A tyrosine stands out at this site, set in a loop near the target's C-terminus with a glutamate beside it and a phenylalanine close by. The target is an archaeal HTH arsR-type domain-containing protein, and the binder is a 66-residue miniprotein with three helices.

Target sequence: MNGQVEDVNTKRAYMYDVEAVKVFSLMYNLFGPSIEMKVIRALCVKGSCSLRGLAKSVDIHHTNLAKYIARMSELGIIEWEQVGRTKVIRISSEYAFLKRLFTR

Starting binder sequence: MKKMSIKEEKARAKKFAKLATKLLETPVETGEFEKIVEEAEEVVKGNPDLEYLFQMLLERIAEENQ

Computed backbone of the complex, before any changes:
């Protein structure tokens, strides 16, 4: 009792979004992702990371990276957690959907 | 070159995260899915990183519905 009546609407949403995604992704990759996107990708893949470990992963000096981390933390996308004696960075639980985007 | 305040950007990102989560929970072939897509489009407009994440989300949903 479904699918066939809604097929046109489903196809339209599919087609529109897929083509837009392909064009946007190409343009974004040509100009390079922002540092923020590199940080998000790295945290999604690794789960959590120290500031220096993250700096190595995104190939940026840790003092420069610290500025991005402070802003992203203020935005609520990431958080610092104390794990034993080490402060680690992770994606905030409110943004857990990001892990699905950057991992299969 | 309009800049939003940090408070405004935090609110925008949080709203996008809620809509993104709903999209992952909503069947593609429903009017509710399309309504959430339209709302998310307005939320991400003007922020390249959010626009990129939104397009990645739509691509992933499309792939999962193949």

The structures, and every verdict on whether binding rises, falls or holds, are computed rather than measured. Each step modifies the reference, which is the best design up to that point.

## Step 1: Gln55Gly

Gln55, in the binder's third helix, rests against target Val21. The Gln55Gly variant shows much poorer predicted binding and cannot be placed confidently on the target. Glycine offers no side chain to Val21 and tends to loosen helices, and either effect could be responsible.

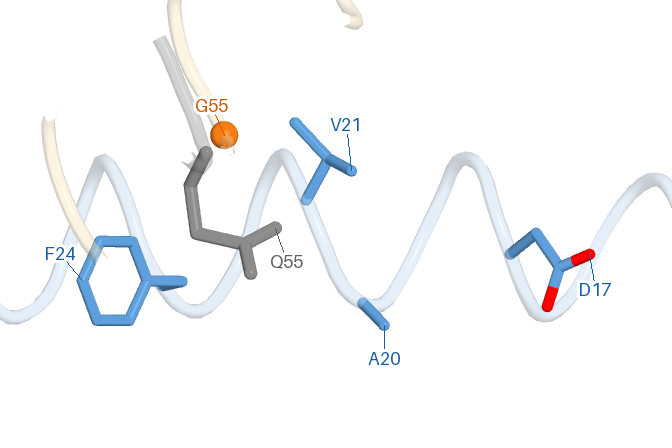
Gln55Gly near target Val21 and Phe24, with the old side chain in gray, the new residue in orange and target residues in blue. The close-ups each come from a single predicted structure, whose polar contacts are dashed; the text goes by what most predictions agree on, which may be fewer bonds.

## Step 2: Ile6Glu, Glu51Lys, Tyr52Ser, Glu63Lys

Binder Ile6 lies against target Arg71, Glu74 and Leu75. Binder Glu51 touches target Phe24, Tyr52 touches Phe24 and Tyr28, and Glu63 forms a salt bridge with Arg104. In this mutant, predicted binding is greatly diminished, and no reliable binding mode emerges. Lost nonpolar surface and reversed charges are both plausible causes, but their effects cannot be separated.

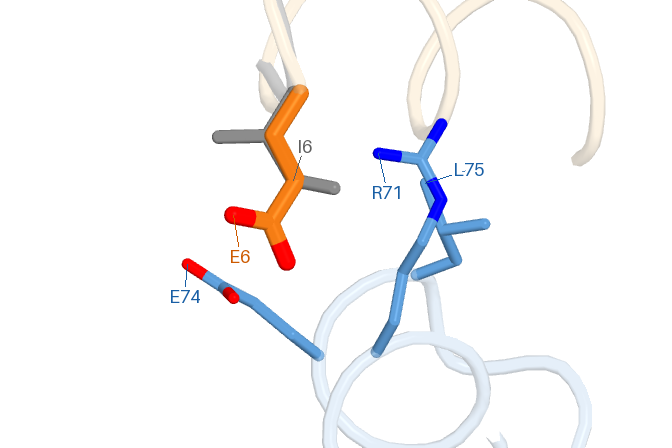
Ile6Glu, overlaid on the reference pose, with target Arg71, Glu74 and Leu75.

## Step 3: Asp49Glu

Asp49, early in the binder's third helix, hydrogen-bonds to target Ser34, contacts Met37 and sits near the like charge of Glu36. Our model estimates that Asp49Glu sharply reduces binding, leaving the complex uncertain. Since the charge is unchanged, length probably matters: an extra methylene could misplace the carboxylate relative to Ser34 or push it toward Glu36.

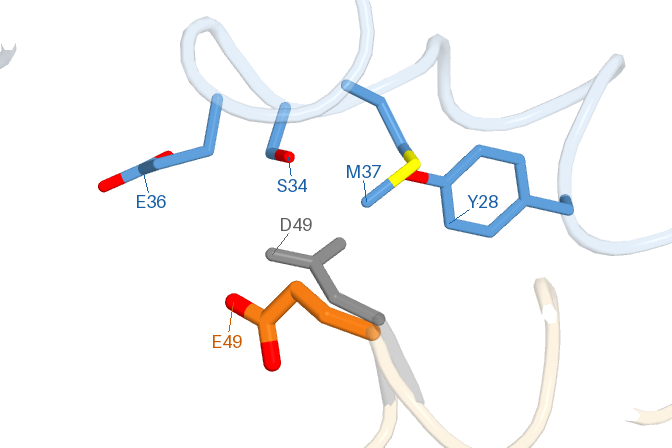
Asp49Glu, overlaid on the reference pose, with target Tyr28, Ser34, Glu36 and Met37.

## Step 4: Tyr52His

Binder Tyr52 packs against the rings of target Phe24 and Tyr28. We would call Tyr52His a heavy loss for predicted binding. The variant has no dependable pose, but a smaller, more polar ring would presumably cover this aromatic patch less well.

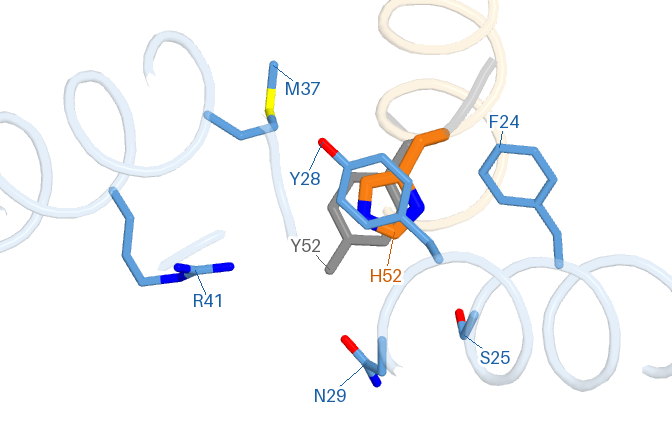
Tyr52His, overlaid on the reference pose, with target Phe24, Tyr28, Met37 and Arg41.

## Step 5: Ala13Met, Phe16Leu, Thr21Val, Leu24Asn

These positions lie along the binder's first helix. Ala13 contacts target Tyr95 and makes a backbone hydrogen bond to it, Phe16 rests on Phe97, Thr21 grazes Phe97, and Leu24 leans on Arg100. The variant shows far poorer predicted binding, with no well-defined complex. Crowding at Tyr95 or reduced nonpolar contact farther along the helix may contribute, though no single substitution can be blamed.

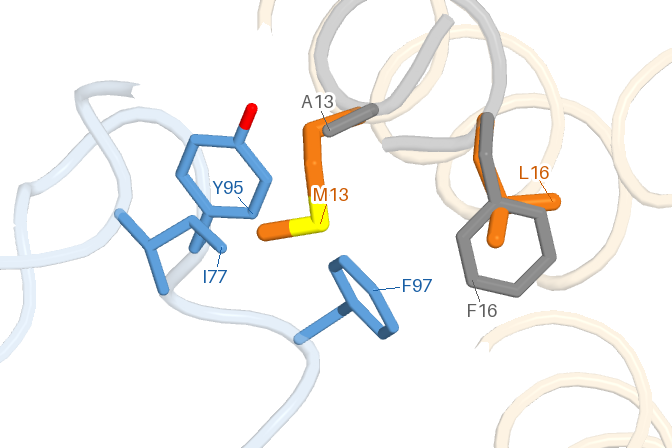
Ala13Met and Phe16Leu, overlaid on the reference pose, with target Tyr95 and Phe97.

## Step 6: Ile6Thr, Leu57Ile, Glu59Val, Glu64Gln

Binder Ile6 contacts target Arg71, Glu74 and Leu75, Leu57 contacts Leu101, Glu59 contacts Val21, and Glu64 pairs with Arg100. For this mutant, modelled binding is diminished and the placement is uncertain. The set makes position 6 more polar, adds β-branching to the third helix and removes the charge facing Arg100, any of which might be costly.

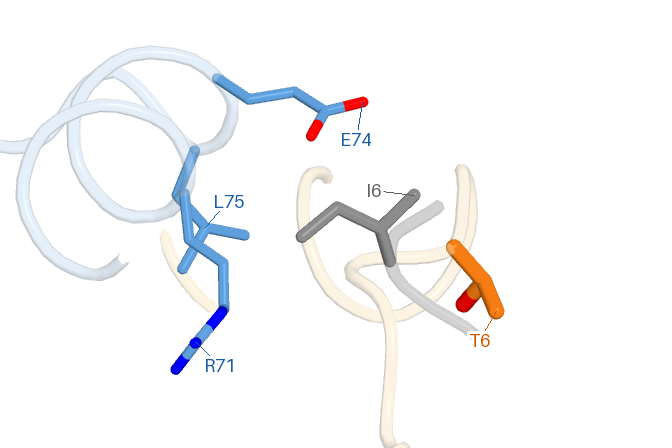
Ile6Thr beside target Arg71, Glu74 and Leu75.

## Step 7: Ala13Thr, Pro48Lys, Gln55Phe, Glu59Leu

Binder Ala13 sits against target Tyr95 with its backbone hydrogen bond, Pro48 has no consistent target contact, and Gln55 and Glu59 both touch Val21. Our model estimates that this combination boosts binding, and it becomes the reference.

Binder Phe55 reaches target Phe24 as well as Val21, while Leu59 keeps the Val21 contact. Thr13 stays against Tyr95 without the hydrogen bond, and Lys48 brushes Phe24 and Tyr28. Elsewhere, binder Tyr52 gains contacts with target Ser25 and Phe102 and a hydrogen bond to Arg41, whereas Met56 eases away from Leu101. Covering Val21 and Phe24 with nonpolar side chains is a likely source of the gain, but the credit belongs to the set as a whole.

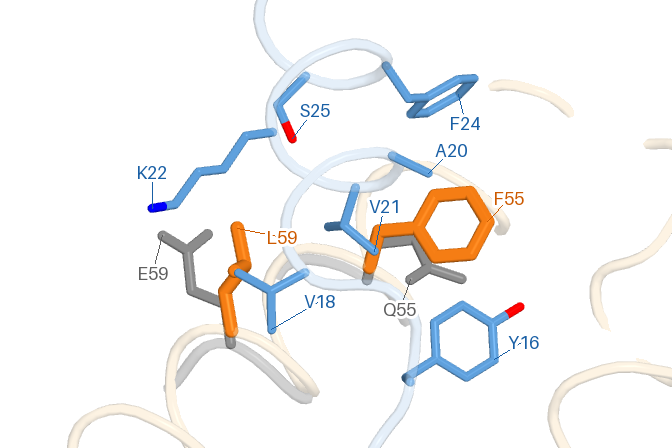
Gln55Phe and Glu59Leu with target Tyr16, Val18, Val21 and Phe24.

## Step 8: Phe16Trp, Asp49Glu, Leu53His, Glu64Asp

Binder Phe16 lies on target Phe97, and Asp49 now hydrogen-bonds to both Tyr28 and Ser34. Binder Leu53 nestles among target Met37, Leu98 and Phe102, and Glu64 pairs with Arg100. We would rate this set a large loss for predicted binding, with no trustworthy pose. Asp49Glu, unfavorable alone in step 3, may suffice to explain it, although polar histidine also seems ill suited to the hydrophobic surroundings of position 53.

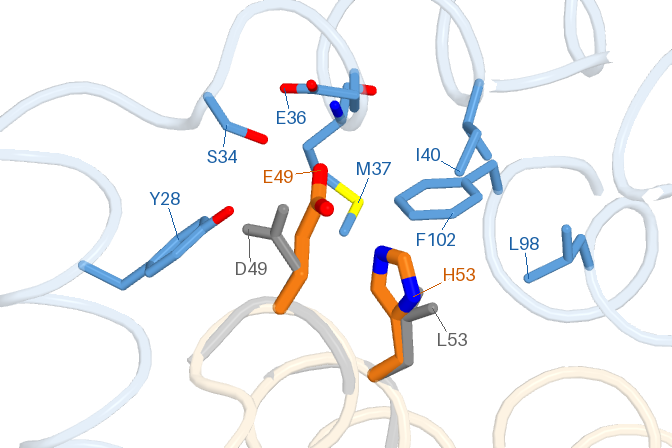
Asp49Glu and Leu53His, overlaid on the reference pose, with target Ser34, Met37, Leu98 and Phe102.

## Step 9: Met56Ala

Binder Met56 makes only glancing contact with target Leu101 and Phe102. The Met56Ala variant shows much better predicted binding and is carried forward as the reference.

Ala56 packs directly against target Leu101, and binder Val37 gains a contact with target Met15. The contacts of binder Ile6 with Arg71 and of Tyr52 with Phe24 disappear. A long, flexible methionine may have been in the way, so that a small residue favoring helix formation lets the binder settle more snugly.

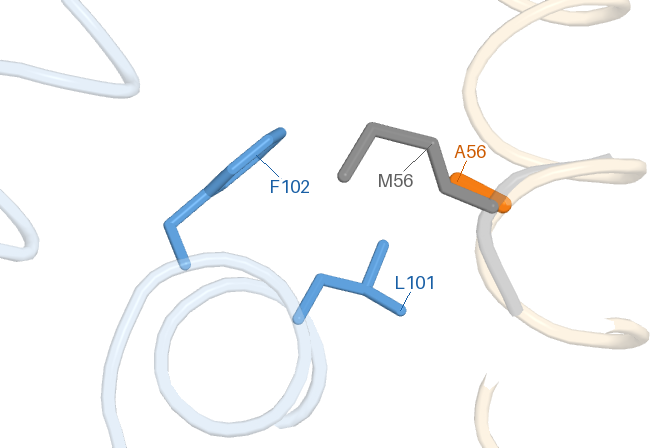
Met56Ala beside target Leu101 and Phe102.

## Step 10: Glu34Lys

Glu34, in the binder's second helix, rests on target Met15. In the Glu34Lys mutant, predicted binding is diminished. Lysine retains the Met15 contact, so the contacts do not explain the decline. A positive charge may be less welcome near this stretch of the target, which includes Lys11 and Arg12.

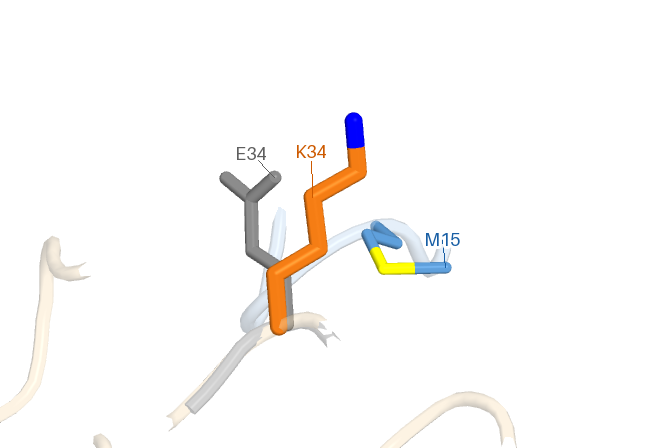
Glu34Lys beside target Met15.

## Step 11: Leu59Val

Binder Leu59 spans target Val18 and Val21. Our model estimates that Leu59Val greatly weakens binding. Valine reaches only Val21, and binder Val37 loses its contact with target Met15. Nonpolar character alone appears insufficient, perhaps because valine is shorter and less comfortable in a helix.

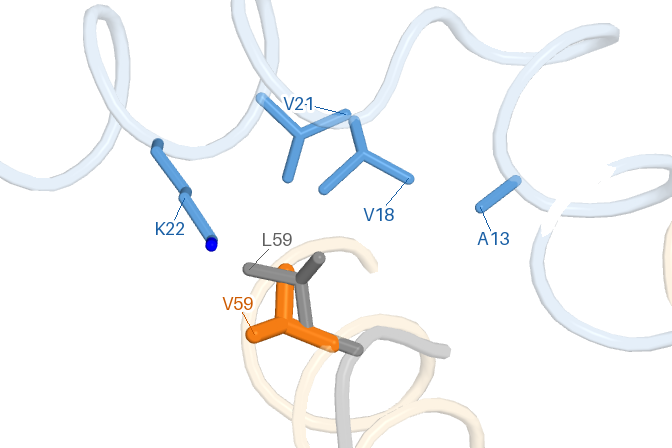
Leu59Val with target Ala13, Val18, Val21 and Lys22.

## Step 12: Ile6Glu

Binder Ile6, here changed on its own, packs against target Glu74 and Leu75. We would call Ile6Glu a major loss for predicted binding, and the variant finds no convincing position on the target. Glutamate would replace a hydrophobic partner for Leu75 and bring negative charge close to Glu74. This may also account for part of the result in step 2.

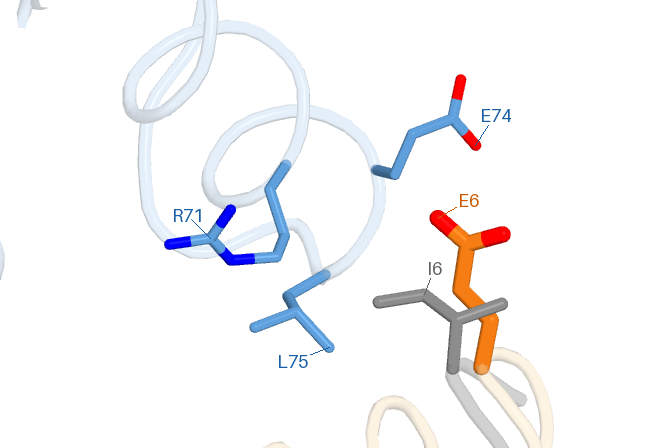
Ile6Glu beside target Arg71, Glu74 and Leu75.

## Step 13: Glu9Gln

Binder Glu9, about a helical turn from Ile6, contacts target Leu75. The Glu9Gln variant shows essentially unchanged predicted binding, and the reference is retained. Glutamine only skims target Arg71 and Leu75, suggesting that neither the charge nor close packing at this position contributes much.

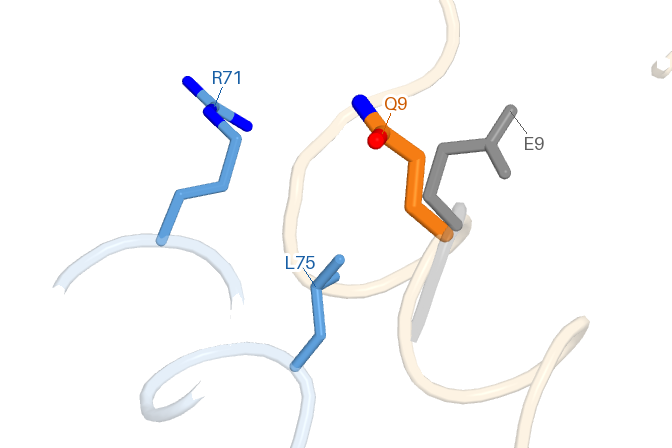
Glu9Gln beside target Arg71 and Leu75.

## Step 14: Ile6Val, Lys14Leu, Glu41His, Phe55Tyr

Binder Ile6 touches target Glu74 and Leu75, while Lys14 forms a salt bridge with Glu94 and a backbone hydrogen bond to Tyr95. Binder Glu41 hydrogen-bonds to target Tyr16, and Phe55 lies against Tyr16, Val21 and Phe24. In this mutant, computed binding falls steeply and the complex is unresolved. Leucine cannot maintain the Glu94 salt bridge, but the other substitutions also alter interface residues, so the cause remains open.

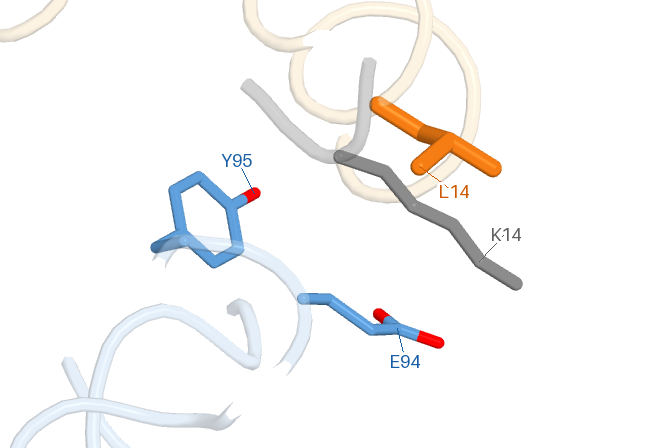
Lys14Leu beside target Glu94 and Tyr95.

## Step 15: Val28Tyr

Val28, in the loop after the binder's first helix, contacts target Tyr14. Our model estimates that Val28Tyr strongly diminishes binding.

The new tyrosine finds no stable partner on the target, and contacts change well beyond it. Binder Val37 trades target Met15 for Tyr16, Ala56 loses Leu101, and Leu59 loses Val18, while Ile6 regains Arg71 and Tyr52 regains Phe24. The bulky ring may not fit where valine did, shifting the wider interface.

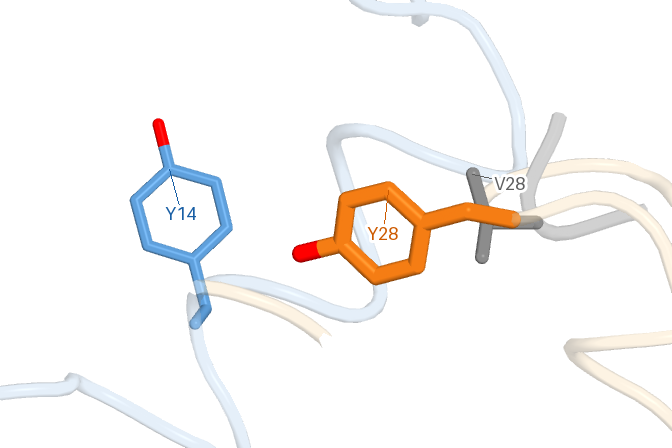
Val28Tyr near target Tyr14.

## Step 16: Leu57Ala

Binder Leu57 packs against target Leu101, as does its neighbor Ala56. We would count Leu57Ala a win for predicted binding, and it becomes the reference.

Ala57 keeps the Leu101 contact. Binder Leu24 now reaches Leu101 too and forms a backbone hydrogen bond with target Arg100. In exchange, binder Ala56 loses Leu101, Leu59 loses Val18, and Arg60 comes near the like charge of Arg100. The smaller side chain probably makes room for the end of the first helix to close on the target.

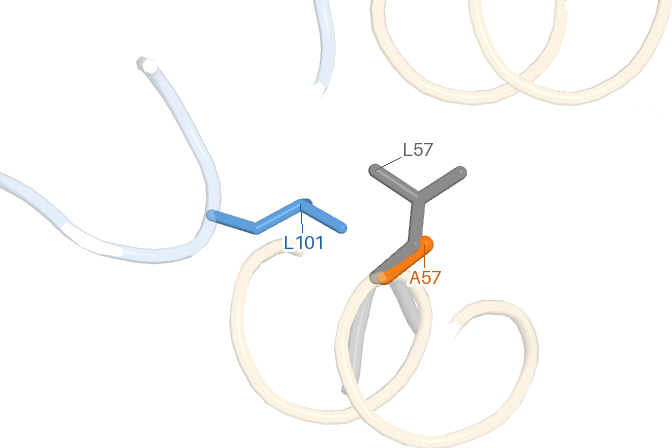
Leu57Ala beside target Leu101.

## Step 17: Phe54Leu

Binder Phe54 rests against target Tyr16. The Phe54Leu variant shows poorer predicted binding. Leucine makes no lasting target contact, and binder Val37 loses Met15. New contacts of binder Ile6 with Arg71 and Tyr52 with Phe24, and a backbone hydrogen bond between Thr13 and Tyr95, do not compensate. Engaging Tyr16 seems to need the reach and flat face of a ring.

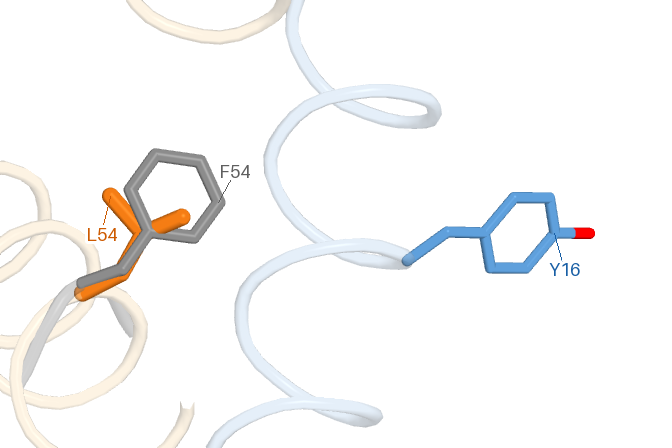
Phe54Leu near target Tyr16.

## Step 18: Glu64Lys

Glu64, near the binder's C-terminus, forms a salt bridge with target Arg100. With Glu64Lys, modelled binding is diminished. Lysine places a positive charge next to Arg100, and although binder Arg60 no longer sits near that arginine, exchanging attraction for repulsion is the likely cost.

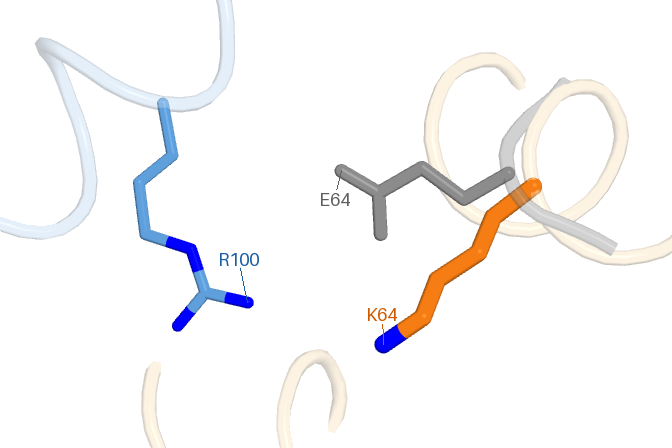
Glu64Lys beside target Arg100.

## Step 19: Ile6Glu

Binder Ile6 still contacts target Glu74 and Leu75 in the reference, which now carries Ala57. Our model estimates that Ile6Glu again sharply lowers binding, with no reliable pose. As in step 12, a carboxylate appears poorly matched to a leucine and an acidic neighbor, and the gain around Leu101 does not offset it.

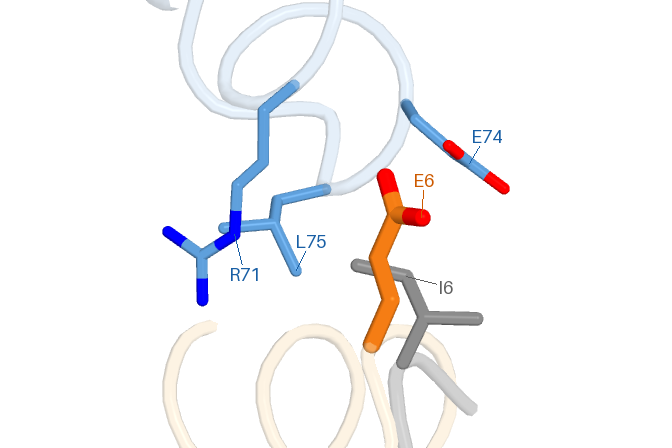
Ile6Glu, overlaid on the reference pose, with target Arg71, Glu74 and Leu75.

## The resulting design

The best design is the reference from step 16, carrying Ala13Thr, Pro48Lys, Gln55Phe, Met56Ala, Leu57Ala and Glu59Leu. It is predicted to bind far better than the starting design, and its interface is modelled with confidence.

Final binder sequence: MKKMSIKEEKARTKKFAKLATKLLETPVETGEFEKIVEEAEEVVKGNKDLEYLFFAALLRIAEENQ

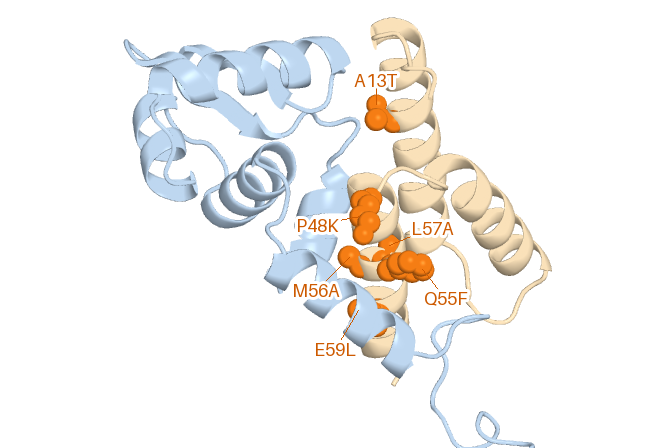
The whole final complex, with the target in pale blue, the binder in pale orange and side chains that differ from the start as orange spheres.

## What the target wants from a binder

The predictions favor a third helix that presents large side chains to the target's Tyr16 to Tyr28 stretch and small ones to Leu101. Binder Tyr52 suits target Tyr28 and Arg41, Phe54 suits Tyr16, and Leu59 suits Val21, with smaller replacements faring worse in each case. Phe55 covers Val21 and Phe24, although its benefit is seen only in combination. Alanine is preferred over the original methionine at position 56 and leucine at 57, while Leu53 occupies the hydrophobic patch of target Met37, Leu98 and Phe102.

On the first helix, the predictions favor hydrophobic Ile6 against target Leu75, whereas position 9 tolerates glutamine. Binder residues 13 to 24 line target Tyr95, Phe97 and Arg100, though their individual roles are not isolated. Among charged residues, the predictions favor the short Asp49 at target Ser34 and acidic Glu64 opposite Arg100. The salt bridges from binder Lys14 to Glu94 and Glu63 to Arg104 persist, but are altered only alongside other substitutions.

Changes to avoid, on these predictions, are glutamate at binder positions 6 and 49, lysine at 34 and 64, glycine at 55, and a bulky ring at loop position 28.